The target is Tse2 ADP-ribosyltransferase toxin domain-containing protein from Cyanobacteriota, possibly a single domain of it: MKKTPVDLYRRGSANSPKMDNVRPNKDVAVYENNDELWVMETVGGESPGGISTFSKLGKGKNWWKLDANTEIPVEVELINDHSYHWLWKPRHNMPLSKYKAALTSIANSFKKVS

The starting binder is a nanobody: EVQLVESGGGLVQPGRSLTLSCAASGFTVSDYTMGWYRQAPGKQRELVAAIKGDSTNEADSVKGRFTISRDNAKNSIYLQMNSLRPEDTALYYCARFERISPEESPPVWGQGTQVTVSS

A model of the two together, with the target as the first chain:
């Protein structure tokens, strides 16, 4: 069972950490498969390779916190690719909808802190 | 200045092969994830293959047909395209994935090379 090892932060909107707001070719690399968008698993540490979180709270409003020891969805791998940056990388190629659904499940565990 | 220059596109018949080349300057290709994207008219630009180190991955529609490779001495990447189909017709772009920033970013692209598969 994989759990988050540290507190993680993400800047979102007033109402959401925007974990599931996944933009093709900006947040993840995509391709078409059977008239459906899929995400391609790429090597971590580069963009577009997954949704970003940080182990350090940033400046400004609309920061959301995910407490350490939160269960990580099986569809994704959480990697610390440099410094305070923590990437929620797809573990393999999958439908974009499946990747978004996994991130939606984790978004529900974030709490707004600024 | 970072530059990516694609070459090797052309008109080919279905079932034939082409090799695309991408010469990079201003950075070292082995330090980055590199990829080949393609875009057909009216369609979303899509990643077809990516390489970093010894690891590669491909879009499902091209697995077994397309192979990405890298030549560090020439600071270049290649796409070997076999068993070409009309649906592979597109403008093919070499791409460098960006290193991490506070926000997600698209890759740096070249100008592209046209591949047309038609009888």
């Amino acid at each position: 069972m994989k759990k988050t090892p540290v507190d993680l932060y993400r800047r979102g909107s007033a109402n959401s950490p925007k974990m599931d707001n996944v933009r093709p070719n900006k947040d993840v690399a995509v391709y078409e498969n059977n008239d459906e968008l899929w995400v391609m698993e790429t090597v971590g540490g580069e963009s577009p390779g997954g949704i970003s979180t940080f182990s350090k709270l940033g400046k400004g409003k609309n920061w959301w916190k995910l407490d350490a020891n939160t269960e990580i969805p099986v569809e994704v791998e959480l990697i610390n690719d440099h410094s305070y940056h923590w990437l929620w990388k797809p573990r393999h190629n999958m439908p974009l909808s499946k990747y978004k659904a996994a991130l939606t499940s984790i978004a529900n565990s974030f709490k707004k802190v600024s | 200045e970072v530059q990516l220059v694609e070459s090797g596109g052309g008109l080919v018949q279905p079932g034939r092969s082409l090799t695309l080349s991408c010469a990079a300057s201003g950075f070292t290709v082995s330090d980055y994830t590199m990829g080949w994207y393609r875009q057909a008219p009216g369609k979303q630009r899509e990643l077809v293959a990516a390489i970093k180190g010894d690891s590669t991955n491909e879009a499902d529609s091209v697995k077994g047909r397309f192979t990405i490779s890298r030549d560090n001495a020439k600071n270049s990447i290649y796409l070997q395209m076999n068993s070409l189909r009309p649906e592979d017709t597109a403008l093919y772009y070499c791409a460098r994935f960006e290193r991490i920033s506070p926000e997600e970013s698209p890759p740096v692209w070249g100008q592209g090379t046209q591949v047309t598969v038609s009888s």

The site centers on target strands and loops from Arg23 to Pro48, along with His82 and Asn93. The nanobody meets it with its framework and all three CDR loops. Numbering runs sequentially along each chain and follows no antibody scheme.

Every structure and binding outcome here is a computer prediction, and none is measured. Each mutant is made from, and compared with, the reference: the best design so far.

## Mutant 1

What does changing glutamate 58 to tyrosine in CDR2 do?

Prediction: Predicted affinity rises, and this mutant becomes the reference. Either residue hydrogen-bonds to target Asn93 through its backbone. Nearby, binder Asp60 gains packing and a hydrogen bond with target Asn33, so the benefit may be indirect.

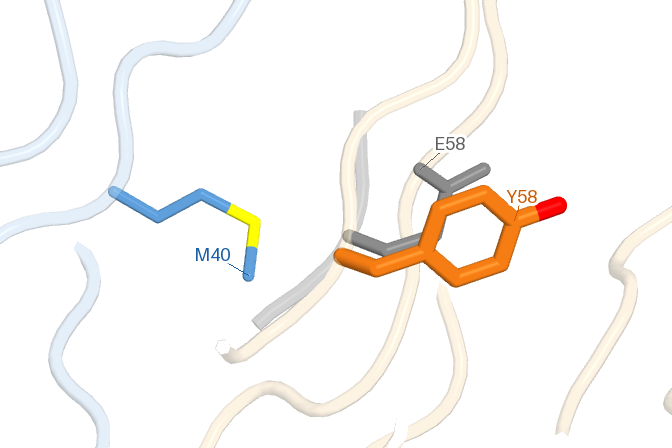
Glutamate 58 (old side chain, gray) to tyrosine (new, orange), with target Met40 (blue). The close-ups each come from a single predicted structure, whose polar contacts are dashed; the text counts only contacts that most of the models share.

## Mutant 2

How does alanine 59 to leucine in CDR2 fare?

Prediction: It is predicted to bind far worse. Alanine's methyl group rests against target Tyr31, whereas with leucine the binder cannot be placed reliably. There is probably room for only a small side chain.

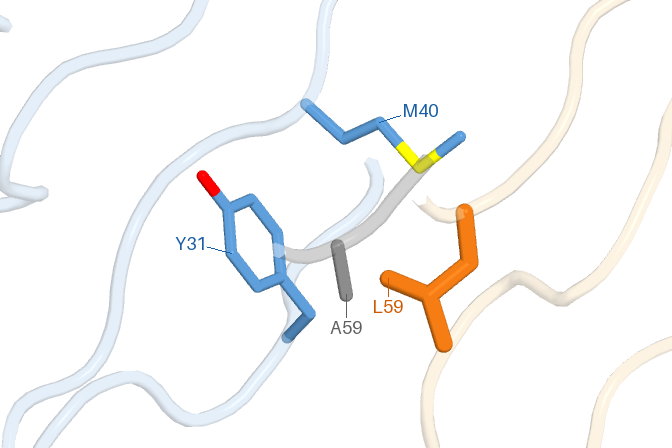
Alanine 59 to leucine, with target Tyr31 and Met40.

## Mutant 3

What follows from serine 105 to aspartate in CDR3?

Prediction: Predicted affinity falls sharply. Serine's backbone hydrogen-bonds to target Lys26 and Ser47, while aspartate holds no lasting contact. Added negative charge may be unwelcome here, at a site with several acidic residues.

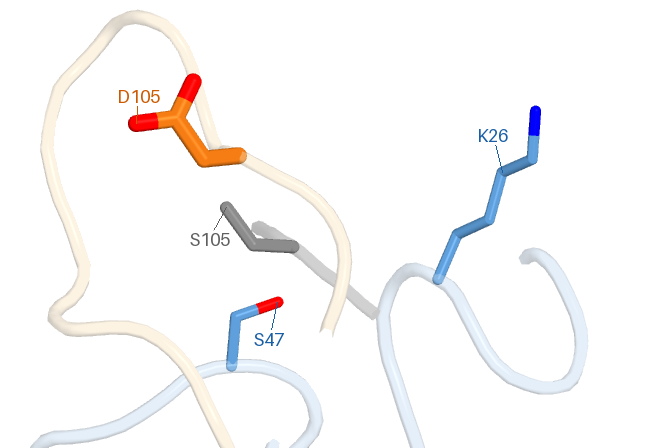
Serine 105 to aspartate, with target Lys26 and Ser47.

## Mutant 4

In CDR1, what is the effect of threonine 33 to leucine?

Prediction: The mutation is expected to hurt. Threonine hydrogen-bonds to target Glu46, while leucine merely lies against that residue and target Thr42. A hydroxyl probably suits the carboxylate better than a hydrocarbon does.

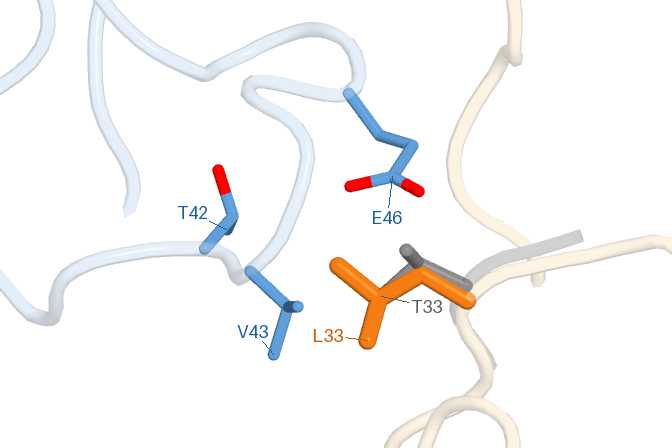
Threonine 33 to leucine, with target Thr42, Val43 and Glu46.

## Mutant 5

How does arginine 99 to asparagine in CDR3 compare?

Prediction: Predicted affinity is about level, and the reference stays. Either residue only grazes target Gly45 and Glu46. The latter loses its polar bonds to binder Thr33 and Lys52, perhaps offset by new packing of binder Thr33 against it and of binder Gln44 against target Leu37.

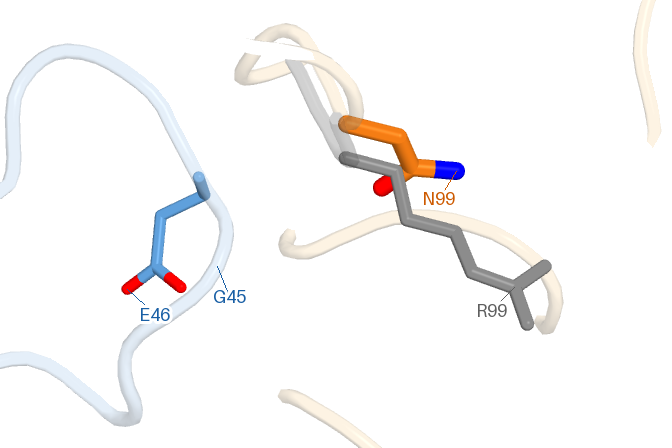
Arginine 99 to asparagine, with target Gly45 and Glu46.

## Mutant 6

What happens on changing isoleucine 100 to glycine in CDR3?

Prediction: This mutant outperforms in silico and becomes the reference. Isoleucine leans on target His82, which glycine hardly reaches, and binder Ser101 loses a backbone hydrogen bond to target His85. These losses do not explain the gain, though glycine's flexibility may let the loop settle more comfortably.

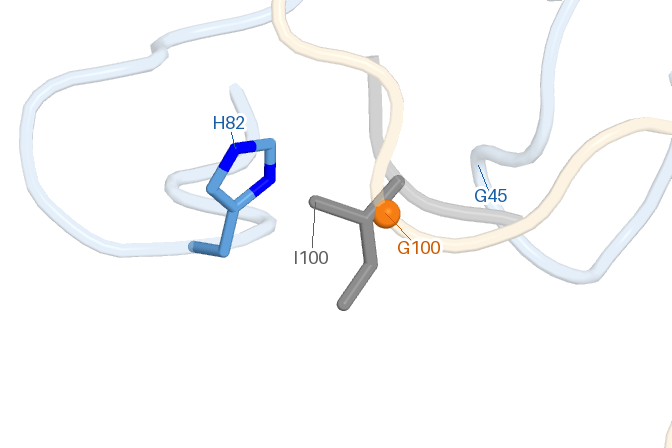
Isoleucine 100 to glycine, with target Gly45 and His82.

## Mutant 7

What does asparagine 57 to threonine do in CDR2?

Prediction: It is predicted to diminish binding greatly. Asparagine sits against target Met40 and hydrogen-bonds to target Asn93 and the Glu41 backbone. Threonine keeps the Glu41 bond and touches target Val43, but seems too short to bridge to the other partners.

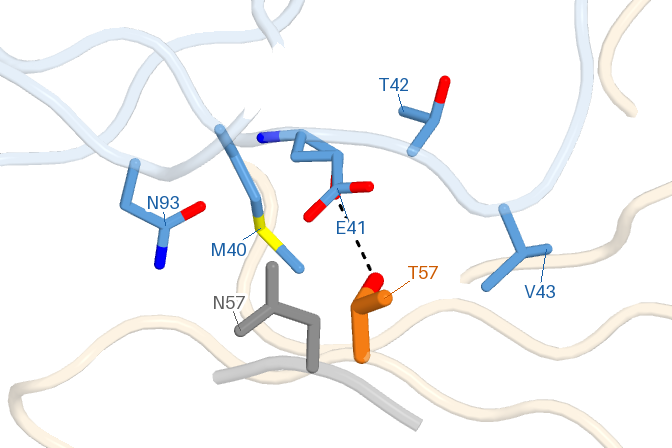
Asparagine 57 to threonine, with target Met40, Glu41, Val43 and Asn93.

## Mutant 8

With Gly100 now in the binder, how does threonine 33 to leucine fare?

Prediction: It again underperforms in silico. Hydrogen bonding to target Glu46 gives way to packing against target Thr42 and Glu46, suggesting that the preference for a polar residue survives the change in CDR3.

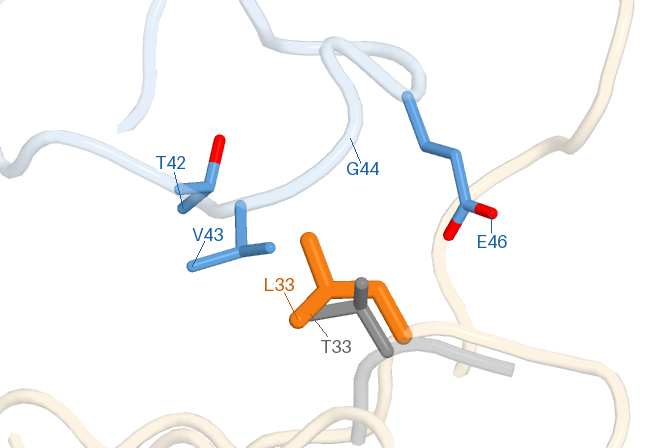
Threonine 33 to leucine, with target Thr42, Val43, Gly44 and Glu46.

## Mutant 9

What comes of asparagine 57 to methionine?

Prediction: Predicted affinity falls. Methionine lies along target Thr42 and Val43, giving up asparagine's hydrogen bonds and its contact with target Met40. Flexible, nonpolar packing apparently cannot replace the amide.

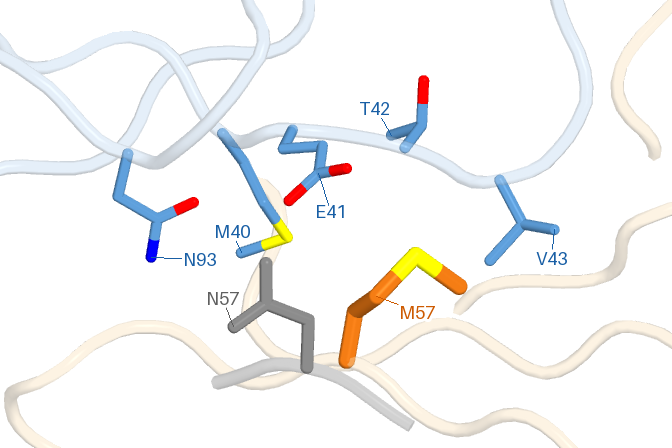
Asparagine 57 to methionine, with target Met40, Thr42, Val43 and Asn93.

## Mutant 10

How does the design respond to alanine 59 to phenylalanine?

Prediction: Far worse binding is predicted. The mutant has no dependable modelled position on the target, probably because a phenyl ring cannot fit where alanine meets target Tyr31.

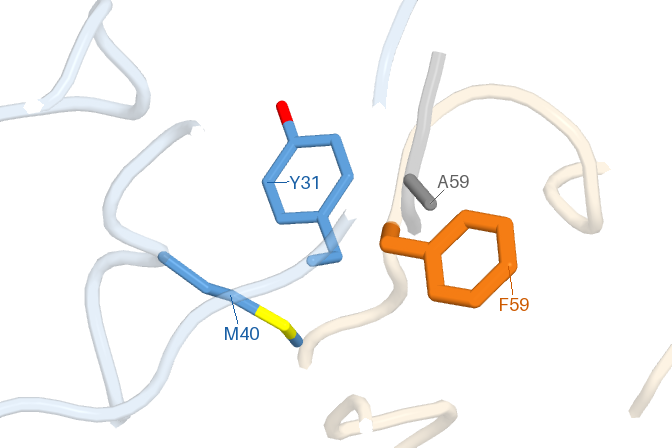
Alanine 59 to phenylalanine, with target Tyr31 and Met40.

## Mutant 11

What is the effect of asparagine 57 to serine?

Prediction: It is expected to hurt badly. Serine still hydrogen-bonds to the target's Glu41 backbone but loses target Met40 and Asn93. Polarity alone seems insufficient without asparagine's reach and shape.

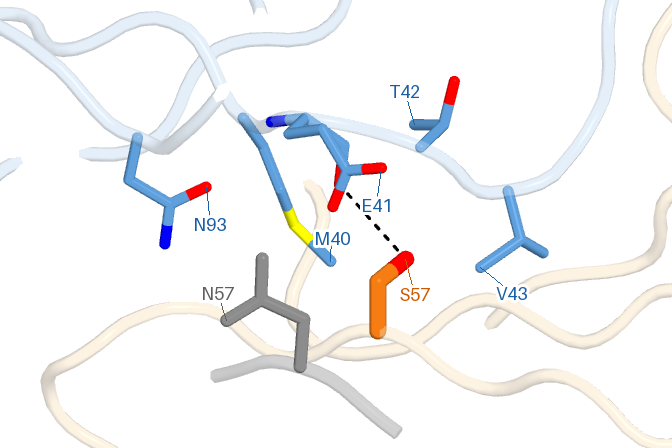
Asparagine 57 to serine, with target Met40, Glu41 and Asn93.

## Mutant 12

What follows from tyrosine 32 to glutamate in CDR1?

Prediction: Predicted affinity falls steeply. Tyrosine only brushes target Glu46, and glutamate makes no stable contact. Neighboring binder Thr33 also loses its backbone hydrogen bond to that target residue. Repulsion between the carboxylates is plausible, as is a loss of the ring's support for the loop.

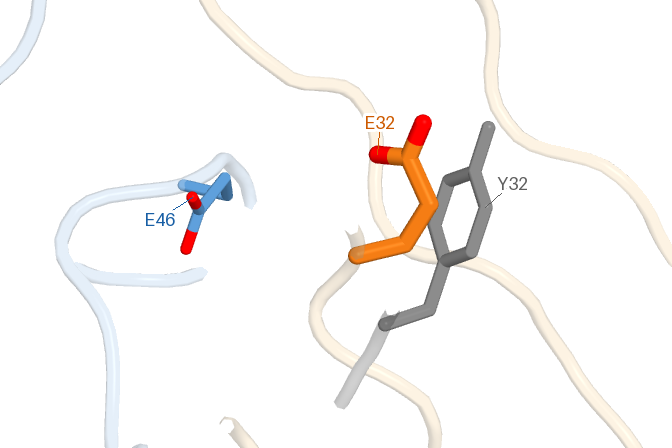
Tyrosine 32 to glutamate, with target Glu46.

## Mutant 13

How does alanine 59 to valine compare?

Prediction: It underperforms in silico by a wide margin. Valine keeps target Tyr31 and adds target Met40, but binder Phe97 loses target Ala29, and binder Glu104 loses contacts with target Asp27 and Ser52. Even modest extra bulk may shift the binder enough to disturb CDR3.

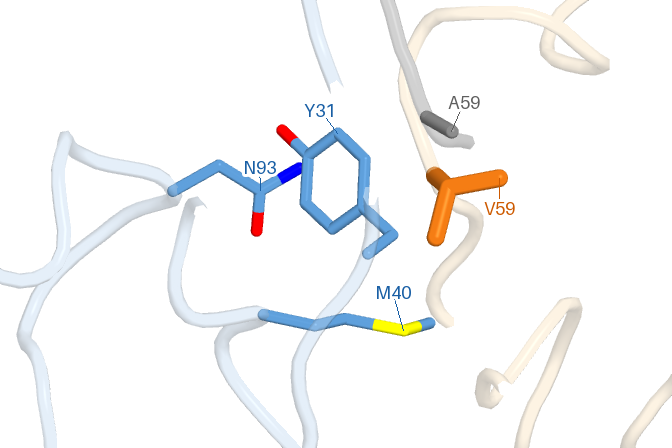
Alanine 59 to valine, with target Tyr31, Met40 and Asn93.

## Mutant 14

What does serine 105 to asparagine do?

Prediction: The mutation is predicted to boost binding and joins the reference. Serine's backbone bonds to target Lys26 and Ser47 disappear, and asparagine finds no lasting partner. However, binder Gly100 gains a backbone hydrogen bond to target Ser47, and binder Arg99 meets target His82, so a rearranged CDR3 may be responsible. Similarly shaped aspartate sheds the same bonds, which points to charge as its problem.

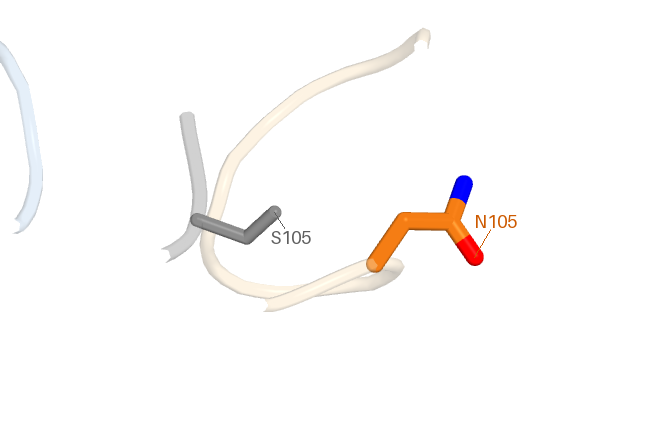
Serine 105 to asparagine, with the old binder laid onto the new pose and no target residue close enough to draw.

## Mutant 15

In CDR3, what comes of glutamate 103 to isoleucine?

Prediction: This mutant is predicted to bind much worse. Glutamate forms a salt bridge with target Arg23, while uncharged isoleucine has no persistent contact. Losing that charge pair is the likely cost.

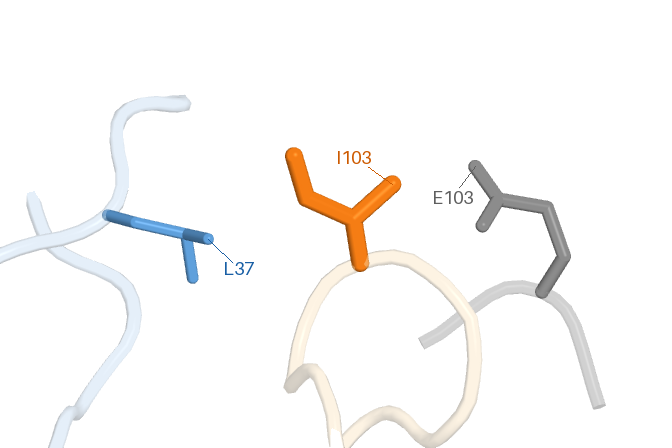
Glutamate 103 to isoleucine, with target Leu37 and the old binder laid onto the new pose.

## Mutant 16

How does proline 107 to valine in CDR3 fare?

Prediction: It is predicted to diminish binding. Valine contacts target Pro48 more fully than proline does, yet binder Pro102 loses target Lys26, and binder Glu103 loses its salt bridge to target Arg23. Proline's rigid ring may hold the loop in position for those contacts.

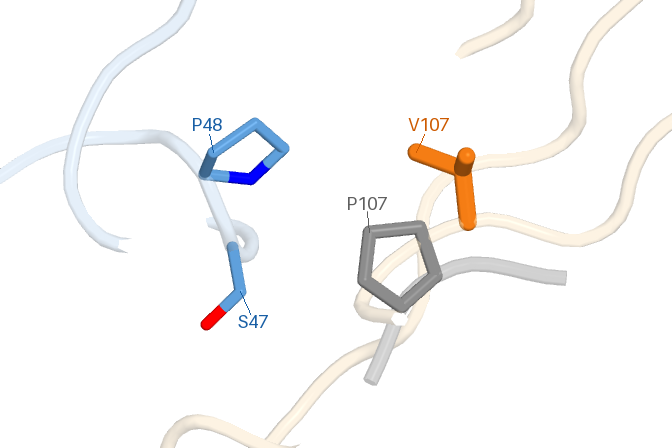
Proline 107 to valine, with target Ser47 and Pro48.

## Mutant 17

What happens with lysine 52 to threonine in CDR2?

Prediction: A large fall in affinity is predicted. Lysine makes a salt bridge with target Glu46, and with threonine no trustworthy pose emerges. This acidic spot probably needs a long, positively charged partner.

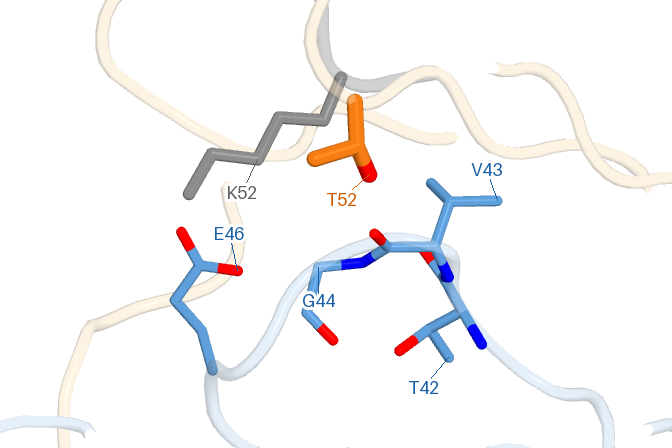
Lysine 52 to threonine, laid onto the reference's pose, with target Thr42, Val43, Gly44 and Glu46.

## Mutant 18

What is the result of asparagine 57 to tyrosine?

Prediction: The mutation is expected to hurt severely. The binder's placement becomes uncertain, so its new contacts are unknown. The ring may be too large for asparagine's niche among target Met40, Glu41 and Asn93.

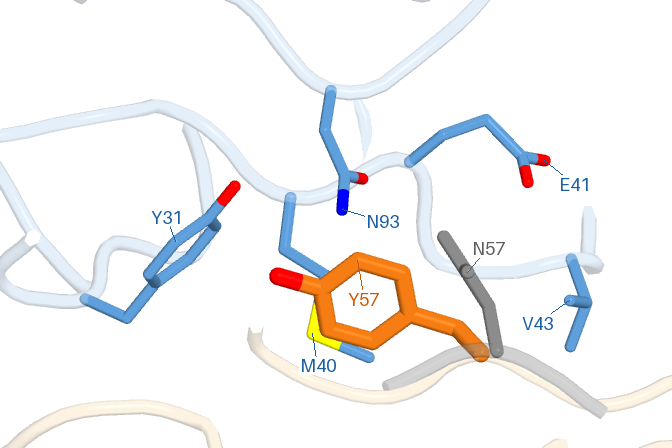
Asparagine 57 to tyrosine, laid onto the reference's pose, with target Tyr31, Met40, Glu41, Val43 and Asn93.

## The overall best design

The best design is predicted to bind far better than the start. It carries glutamate 58 to tyrosine, isoleucine 100 to glycine and serine 105 to asparagine.

Its sequence is: EVQLVESGGGLVQPGRSLTLSCAASGFTVSDYTMGWYRQAPGKQRELVAAIKGDSTNYADSVKGRFTISRDNAKNSIYLQMNSLRPEDTALYYCARFERGSPEENPPVWGQGTQVTVSS

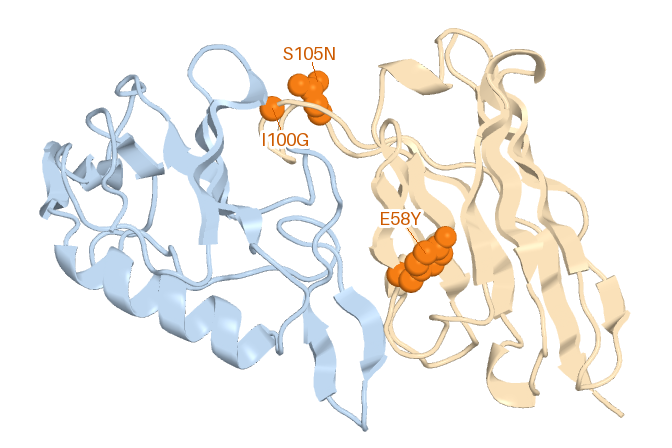
The whole final complex, with the target pale blue, the binder pale orange and side chains that differ from the start as orange spheres.

## What this target wants

The predictions favor well-matched polar partners. On the binder, these are the Thr33 hydroxyl and positive Lys52 for target Glu46, negative Glu103 for target Arg23, and the Asn57 amide between target Glu41 and Asn93. Binder Ala59 is best left small against target Tyr31. Binder Leu47 and Phe97 supply further packing, though neither is varied here.

The predictions also favor binder Tyr58, flexible Gly100, neutral Asn105 and rigid Pro107, whose side chains seem to act indirectly, perhaps through loop shape.

In the binder, they argue against extra bulk at 59, acidic residues at 32 or 105, nonpolar replacements at 33 or 103, and giving up Lys52 or Asn57. Extra local packing, as with valine at 59 or 107, is not favored when contacts elsewhere are lost along with it.